Researcher: An arginine juts from a helix beside an exposed strand on our target, a bacterial universal stress protein. How should a minibinder fit this site?

The target sequence is: MSFDKILVAIDMSEIHKNVFERALSLAQKNNASLMLLHALSPEEENSPLPIPPNLTEMYPAAGNDLTLEIWRQQWQEFERQGVEVLQSLAQKAIKAGVRVQYEQIPGSPARTICQVAREWQANLIVIGHRGRSGLSEMLLGSVSNYVVHHAPCSVLLVR

The starting binder is: MKKINTSELSPDELKEAISKFLDISLREGLQLINEEGGGALMITKDEEELTVEFTYIPDSDDD

Here is the predicted structure of the unmutated complex.
Amino acid sequence: MSFDKILVAIDMSEIHKNVFERALSLAQKNNASLMLLHALSPEEENSPLPIPPNLTEMYPAAGNDLTLEIWRQQWQEFERQGVEVLQSLAQKAIKAGVRVQYEQIPGSPARTICQVAREWQANLIVIGHRGRSGLSEMLLGSVSNYVVHHAPCSVLLVR
Amino acid sequence: MKKINTSELSPDELKEAISKFLDISLREGLQLINEEGGGALMITKDEEELTVEFTYIPDSDDD
């Protein structure tokens, strides 16, 4: 089986070393390019409290400017941590001789993964089979389930 | 290895058939990954077929 553009879904709430390593191995064997994608979502296990889509419209003059600033700073730290992981994984891919790029995109993980796969023309998506903390290992996570049903290409589910 | 032929179904029949096929095939494949302590499931889509296949991926890269 031959793949030349492999999209790897990276989840900050639980970073699956095996997911990246399986994708890297396939990229080496197929001389493929990697795209490392982190969909930045409040639904992630380690994210700050959820951010409503219209937060600034709901609370622009609430007198809680300090609370919003603290929350913005926590969210910015979460973003920074995600980029650091992406950069670390990308350096591992470069050291292994694999062409790599990475993106961090705000949005629903499931839809964002499928959208990037379409736009980048991935012919393989590599993703873990477990979803959020607390799900059985025998159950497919909601993000993985959506991706399997809606992806424009083949999907590899890894433990 | 599990397969379903997708070219003979109407759009509505296709959605239902794919959902049922994936529910069963993925459940069985995830059980294999858990029992073997590793591996992967490949879901391959083309115009005529949807395939779910268990693939053992060796842990070592030293070969």
């Amino acid at each position: 089986m031959s793949f030349d553009k492999i999209l790897v879904a990276i989840d900050m709430s639980e970073i699956h070393k095996n997911v990246f390593e399986r994708a890297l191995s396939l990229a080496q064997k197929n001389n493929a390019s990697l795209m490392l994608l982190h969909a930045l979502s409040p639904e992630e296990e380690n994210s700050p409290l959820p951010i409503p889509p219209n937060l600034t419209e709901m609370y622009p003059a609430a007198g809680n400017d300090l609370t919003l600033e603290i929350w913005r700073q926590q969210w910015q730290e979460f973003e920074r941590q995600g980029v650091e992981v992406l950069q670390s994984l990308a350096q591992k891919a470069i050291k292994a001789g694999v062409r790599v790029q990475y993106e961090q995109i705000p949005g629903s993980p499931a839809r964002t993964i499928c959208q990037v796969a379409r736009e980048w023309q991935a012919n393989l998506i590599v993703i873990g089979h477990r979803g959020r903390s607390g799900l059985s290992e025998m159950l497919l996570g909601s993000v993985s389930n959506y991706v399997v049903h809606h992806a424009p290409c083949s999907v590899l589910l890894v433990r | 290895m599990k397969k379903i032929n997708t070219s003979e179904l109407s759009p509505d029949e296709l959605k239902e058939a794919i959902s049922k096929f994936l529910d069963i095939s993925l459940r069985e494949g995830l059980q294999l990954i858990n029992e073997e302590g590793g591996g992967a499931l490949m879901i391959t889509k083309d115009e005529e077929e949807l395939t779910v296949e268990f693939t053992y991926i060796p842990d070592s890269d030293d070969d």

Modeller: Its second strand pairs with that target strand, and its helix rests alongside. All structures and outcomes here are computed predictions, untested by experiment.

Researcher: What about swapping the binder's isoleucine 43 to glycine and proline 58 to aspartate?

Modeller: Ile43, on the pairing strand, touches target Val148, Val155 and Leu157, with a backbone bond to Val155. Loop residue Pro58 bonds through its backbone to that arginine, Arg22. The mutant ranks far worse and has no reliable pose. Glycine probably empties a hydrophobic contact and loosens the strand, though either swap could contribute.

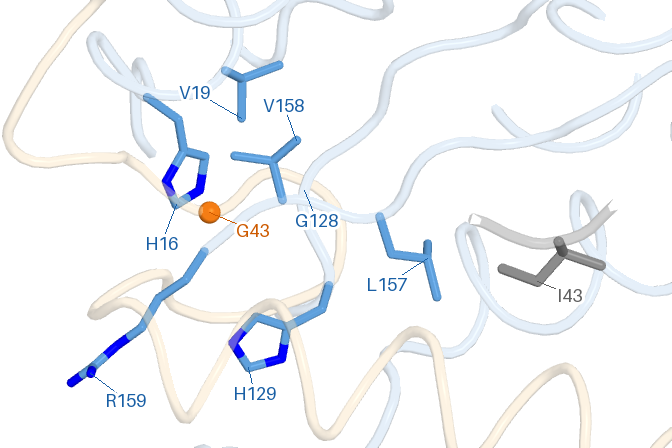
Isoleucine 43 to glycine, overlaid on the earlier pose near target Leu157 and Val158, with the old side chain gray, the new residue orange and the target blue. Only one of the repeated predictions is pictured each time, with dashes for its possible hydrogen bonds; the discussion ignores those that don't recur across predictions.

Researcher: Leucine 22 to lysine, with aspartate 61 to lysine?

Modeller: Leu22, in the binder's helix, rests against target Val148 and His149; loop residue Asp61 has no lasting contact. Predicted binding is weaker, and the placement is uncertain. A charge likely suits that patch poorly.

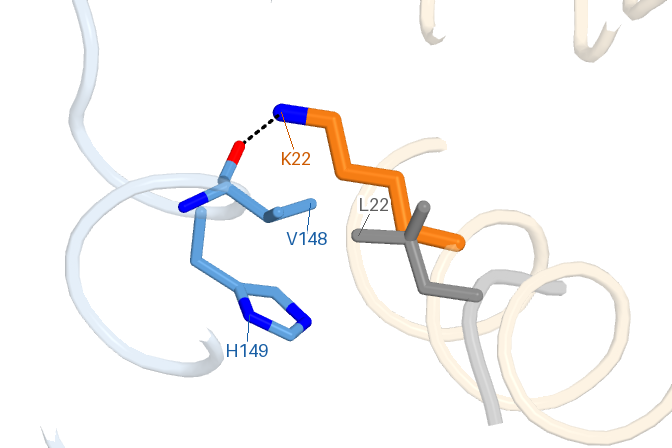
Leucine 22 to lysine, beside target Val148 and His149.

Researcher: Leucine 30 to alanine and glycine 38 to isoleucine?

Modeller: From the helix, Leu30 nestles against target His129, Met138 and Leu140, while Gly38, in the following loop, grazes target Arg159. This ranks far worse, without a dependable pose. Alanine may be too short, or isoleucine may strain the loop.

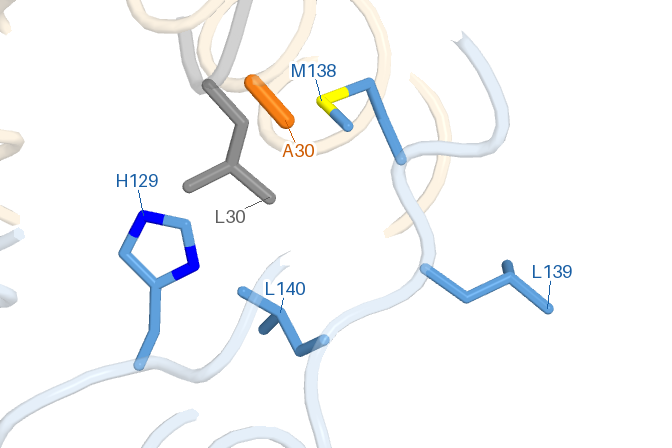
Leucine 30 to alanine, near target His129, Met138 and Leu140.

Researcher: How about leucine 30 to aspartate, asparagine 34 to glutamate and aspartate 59 to glycine?

Modeller: Leu30 covers that same patch, helix residue Asn34 brushes target Glu137, Met138 and Arg159, and the tail's Asp59 forms a salt bridge with target Arg22. The result ranks worse, with no clear placement. Putting carboxylates beside greasy side chains is a plausible cost.

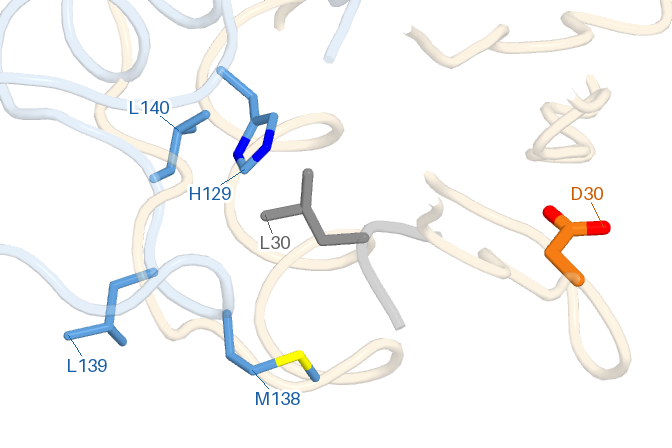
Leucine 30 to aspartate, overlaid on the earlier pose by target Met138 and Leu140.

Researcher: And leucine 30 to methionine with aspartate 59 to glutamine?

Modeller: These alter the same hydrophobic contact and salt bridge. The ranking is essentially unchanged, so the start remains the running best. Met30 keeps leucine's partners, Gln59 loses the bridge, and some contacts shift elsewhere. Flexible, nonpolar methionine seems an adequate substitute, and the bridge appears dispensable.

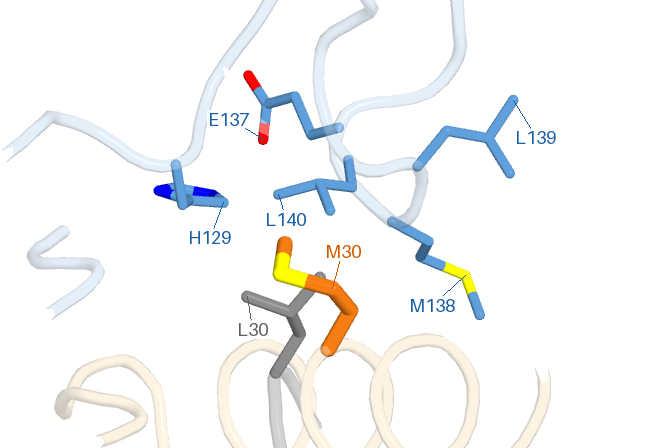
Leucine 30 to methionine, with target His129, Met138 and Leu140.

Researcher: Glutamine 31 to histidine, isoleucine 33 to proline and glycine 38 to leucine?

Modeller: Helix residues Gln31 and Ile33 lean on target Met138 and Arg159 respectively, and Gly38 skims the latter. Predicted binding is much weaker, and no trustworthy pose emerges. Proline may break the helix, but its effect isn't isolated.

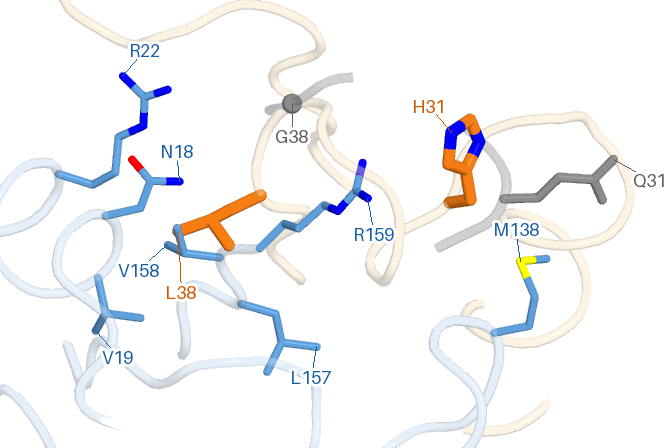
Glutamine 31 to histidine and glycine 38 to leucine, overlaid on the earlier pose near target Met138 and Arg159.

Researcher: Leucine 30 to isoleucine, plus glycine 38 to tyrosine?

Modeller: Leu30 meets the target's Met138 patch, and Gly38 lies by its Arg159. This mutant ranks worse, its position unresolved. Isoleucine's branching near the backbone could fit badly, or the loop may need glycine's flexibility.

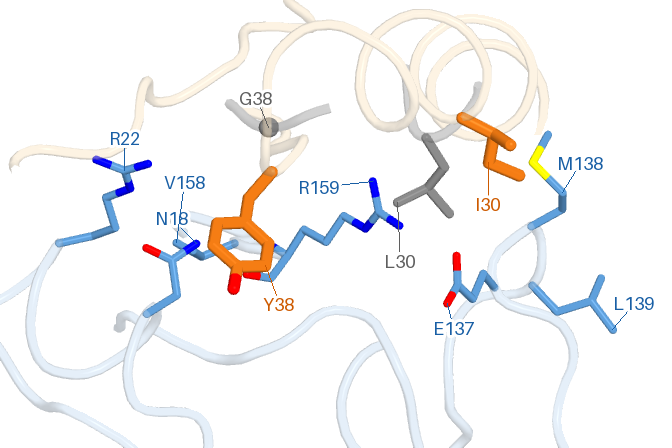
Leucine 30 to isoleucine and glycine 38 to tyrosine, overlaid on the earlier pose near target Met138 and Arg159.

Researcher: What about alanine 40 to aspartate and glutamate 47 to lysine?

Modeller: Ala40, on the pairing strand, touches target Leu156; loop residue Glu47 has no regular partner. The pair ranks better and becomes the running best. Asp40 forms a salt bridge with target Arg22 and touches Leu156 and Val158, while binder Lys45 gains contact with target Cys153. Lys47 stays free, so the new charge pairing is the likelier explanation.

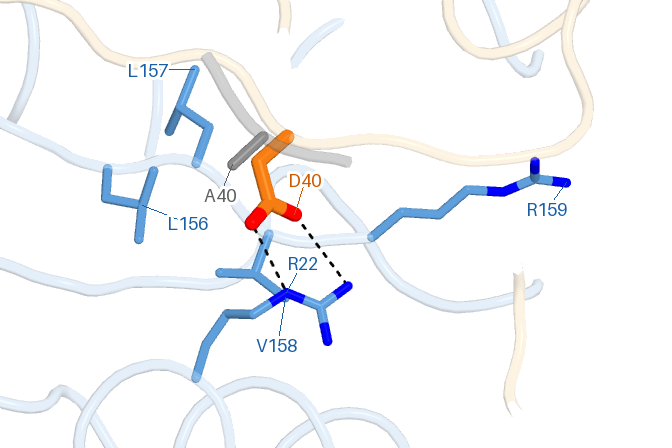
Alanine 40 to aspartate, with target Arg22, Leu156 and Val158.

Researcher: Isoleucine 33 to threonine, aspartate 40 to leucine and lysine 45 to glutamate?

Modeller: Ile33 meets target Arg159, and Asp40 holds the new bridge. Strand residue Lys45 hydrogen-bonds to the backbone of target Val148 and Ala151. Predicted binding is far weaker, with no settled pose. Leucine cannot keep the bridge, and glutamate probably repels the carbonyl oxygens that suit lysine.

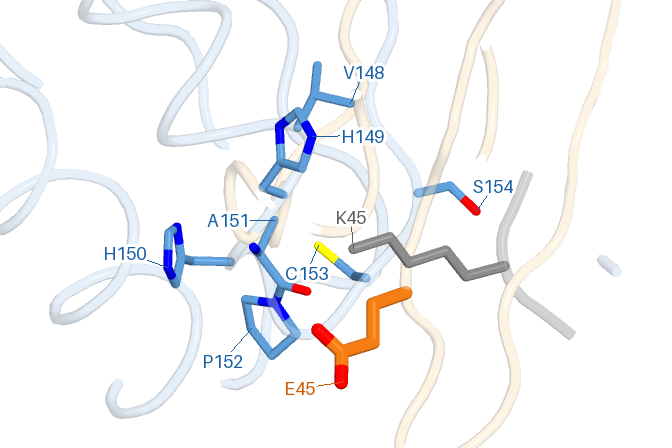
Lysine 45 to glutamate, overlaid on the earlier pose by target Val148 and Ala151.

Researcher: Aspartate 23 to isoleucine, aspartate 40 to serine and leucine 41 to proline?

Modeller: Helix residue Asp23 hydrogen-bonds to target His149, Asp40 pairs with target Arg22, and Leu41 bonds backbone to backbone with target Leu157. The mutant ranks far worse and cannot be placed reliably. Proline lacks the amide hydrogen used in strand pairing, though all three interactions may suffer.

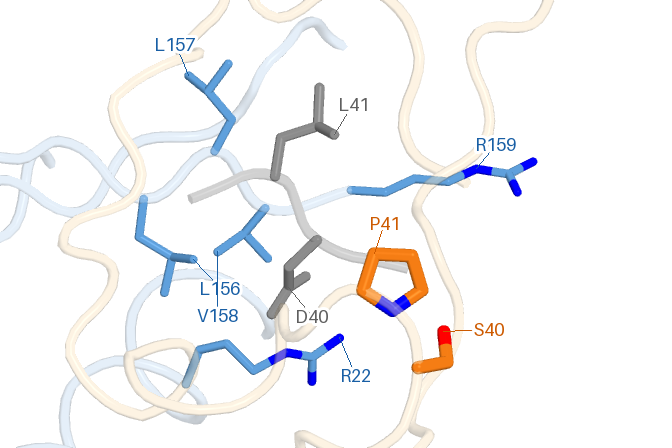
Aspartate 40 to serine and leucine 41 to proline, overlaid on the earlier pose near target Arg22 and Leu157.

Researcher: Glycine 39 to glutamate with lysine 45 to asparagine?

Modeller: Loop residue Gly39 just reaches target Arg159, while Lys45 bonds to the target backbone. Predicted binding is much weaker, leaving the pose in doubt. Asparagine may fall short of lysine's partners, and losing glycine could stiffen the loop.

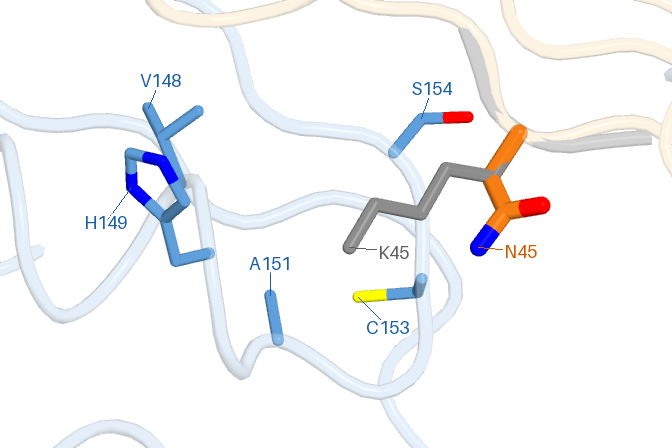
Lysine 45 to asparagine, near target Val148, Ala151 and Cys153.

Researcher: Glutamate 36 to glutamine and threonine 44 to valine?

Modeller: Glu36, in the helix, has no stable contact, and strand residue Thr44 grazes target Ser154. This ranks better, and both swaps carry forward. Neither gains a partner, and some packing disappears, including binder Ile33 against target Arg159. The contacts don't explain the gain.

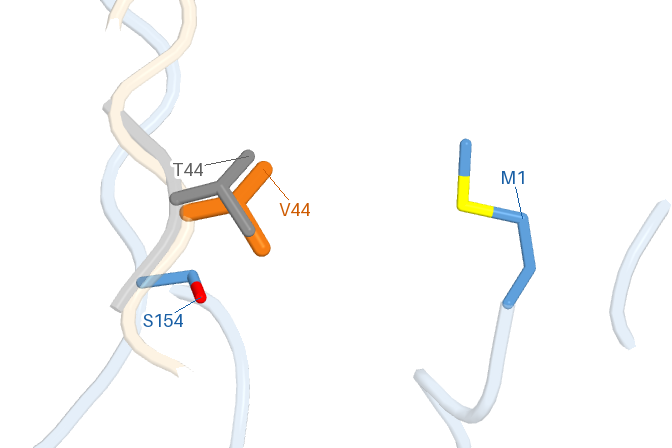
Threonine 44 to valine, with target Met1 and Ser154.

Researcher: How about serine 19 to asparagine and glycine 38 to phenylalanine?

Modeller: Helix residue Ser19 lightly touches target His149, as Gly38 does target Arg159. Together the swaps rank far worse. Asn19 settles against His149 and Phe38 only brushes Arg159, but binder Leu26, Leu30 and Lys45 lose contacts with target Leu140, Met138 and Val148 respectively. Added bulk may shift the binder.

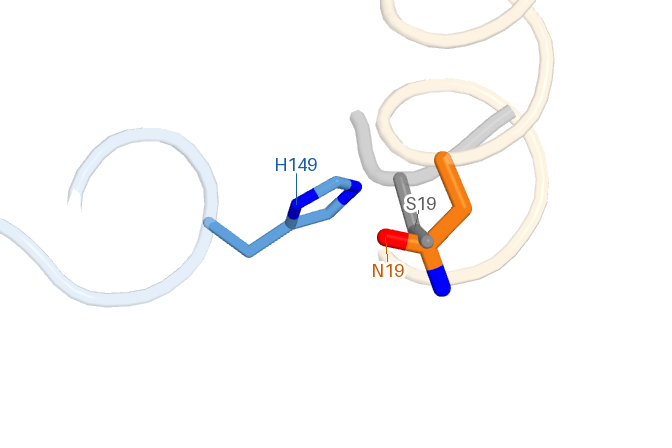
Serine 19 to asparagine, beside target His149.

Researcher: Leucine 22 to tyrosine and lysine 45 to serine?

Modeller: Leu22 covers target Val148 and His149; Lys45 reaches the target backbone at Val148 and Ala151. Predicted binding is far weaker. Tyr22 keeps leucine's partners and bonds to Val148's backbone, but Ser45 retains only its own backbone bond to target Ser154. Losing lysine's reach probably hurts, and tyrosine may disturb nearby packing.

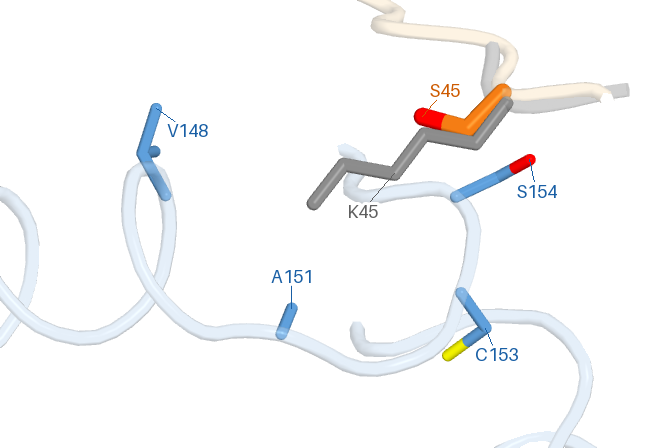
Lysine 45 to serine, with target Val148, Ala151 and Ser154.

Researcher: Leucine 14 to arginine and asparagine 34 to lysine?

Modeller: Both sit in the helix, where Leu14 has no consistent contact and Asn34 now rests on target Met138. The mutant ranks better, making it the running best. Lys34 still meets Met138 and Arg14 gains nothing, so the contacts leave this unexplained.

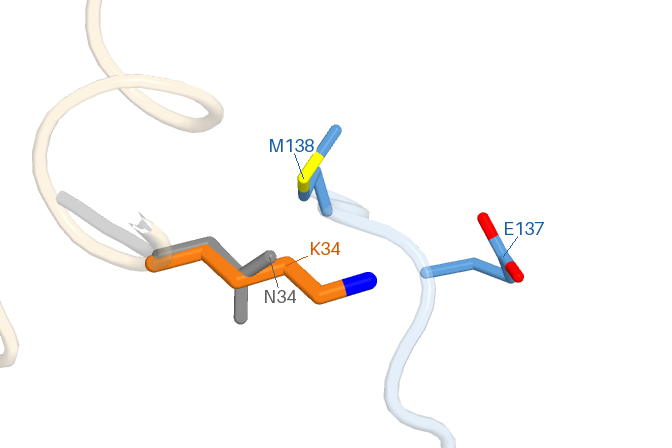
Asparagine 34 to lysine, near target Glu137 and Met138.

Researcher: Proline 11 to glutamate, methionine 42 to leucine and lysine 47 to phenylalanine?

Modeller: Strand residue Met42 lies against target Leu156; Pro11 in the helix and Lys47 in the loop lack steady partners. Predicted binding is stronger, and all three are kept. Leu42 preserves the contact, Glu11 makes none, and Phe47 covers target Pro152 and Cys153. That added nonpolar packing may be responsible, although no mutant isolates it.

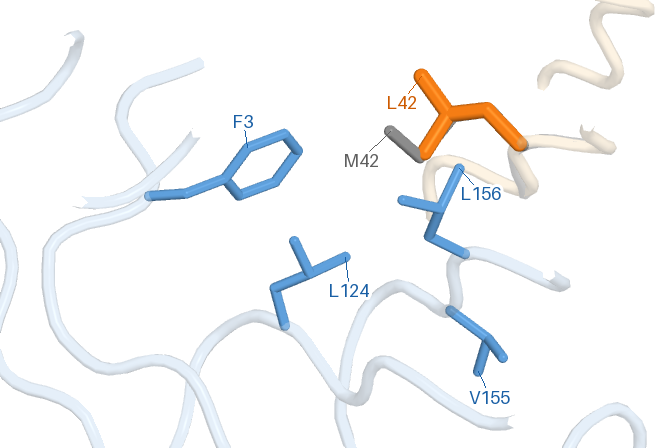
Methionine 42 to leucine, with target Phe3, Leu124 and Leu156.

Researcher: Lysine 34 to threonine and phenylalanine 47 to tyrosine?

Modeller: Lys34 now has no persistent contact, while Phe47 lies over target Pro152 and Cys153. This ranks far worse. Tyr47 keeps Pro152 and bonds to target Ala151's backbone but leaves Cys153. Thr34 grazes target Arg159, which loses its bond to binder Gly37. The hydroxyl may displace the ring, or threonine may unsettle the helix.

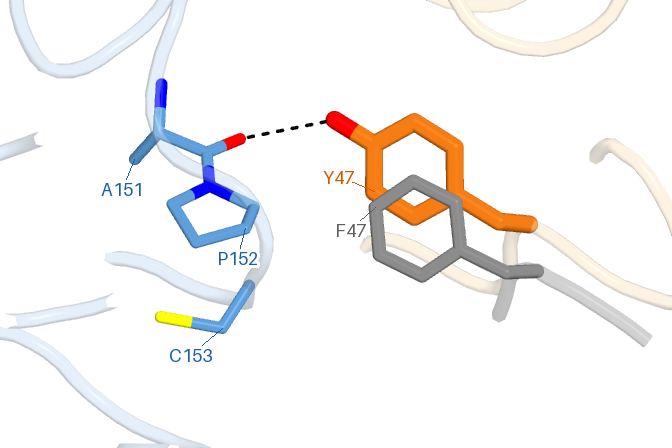
Phenylalanine 47 to tyrosine, beside target Ala151, Pro152 and Cys153.

Researcher: Which design ranks best overall?

Modeller: The one carrying Glu11, Arg14, Lys34, Gln36, Asp40, Leu42, Val44 and Phe47. It ranks far better than the start, with a confidently predicted interface.

Its sequence is: MKKINTSELSEDERKEAISKFLDISLREGLQLIKEQGGGDLLIVKDFEELTVEFTYIPDSDDD

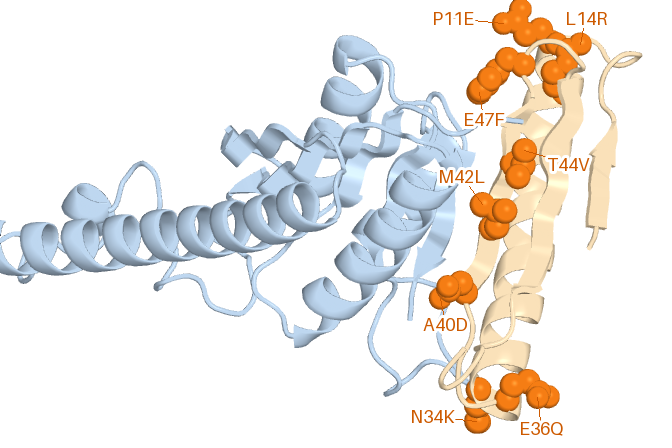
The final complex, with the target pale blue, the binder pale orange and side chains that differ from the start as orange spheres.

Researcher: What does this target want from a binder?

Modeller: The predictions favor a strand that pairs with target Val155 and Leu157 and offers hydrophobic side chains at binder positions 41 to 43. Around it, they favor aspartate at 40 for target Arg22, lysine at 45 for the target backbone, and phenylalanine at 47 for target Pro152 and Cys153. On the binder's helix, nonpolar residues at 22, 26 and 30 cover target Val148 and Leu140, while Asp23 bonds to target His149.

Because the swaps come in groups, individual preferences are inferences. Still, the predictions argue against proline within the strand or at 33, bulky replacements for Gly38, charges at 22 or 30, and shortening Ile43 or Lys45.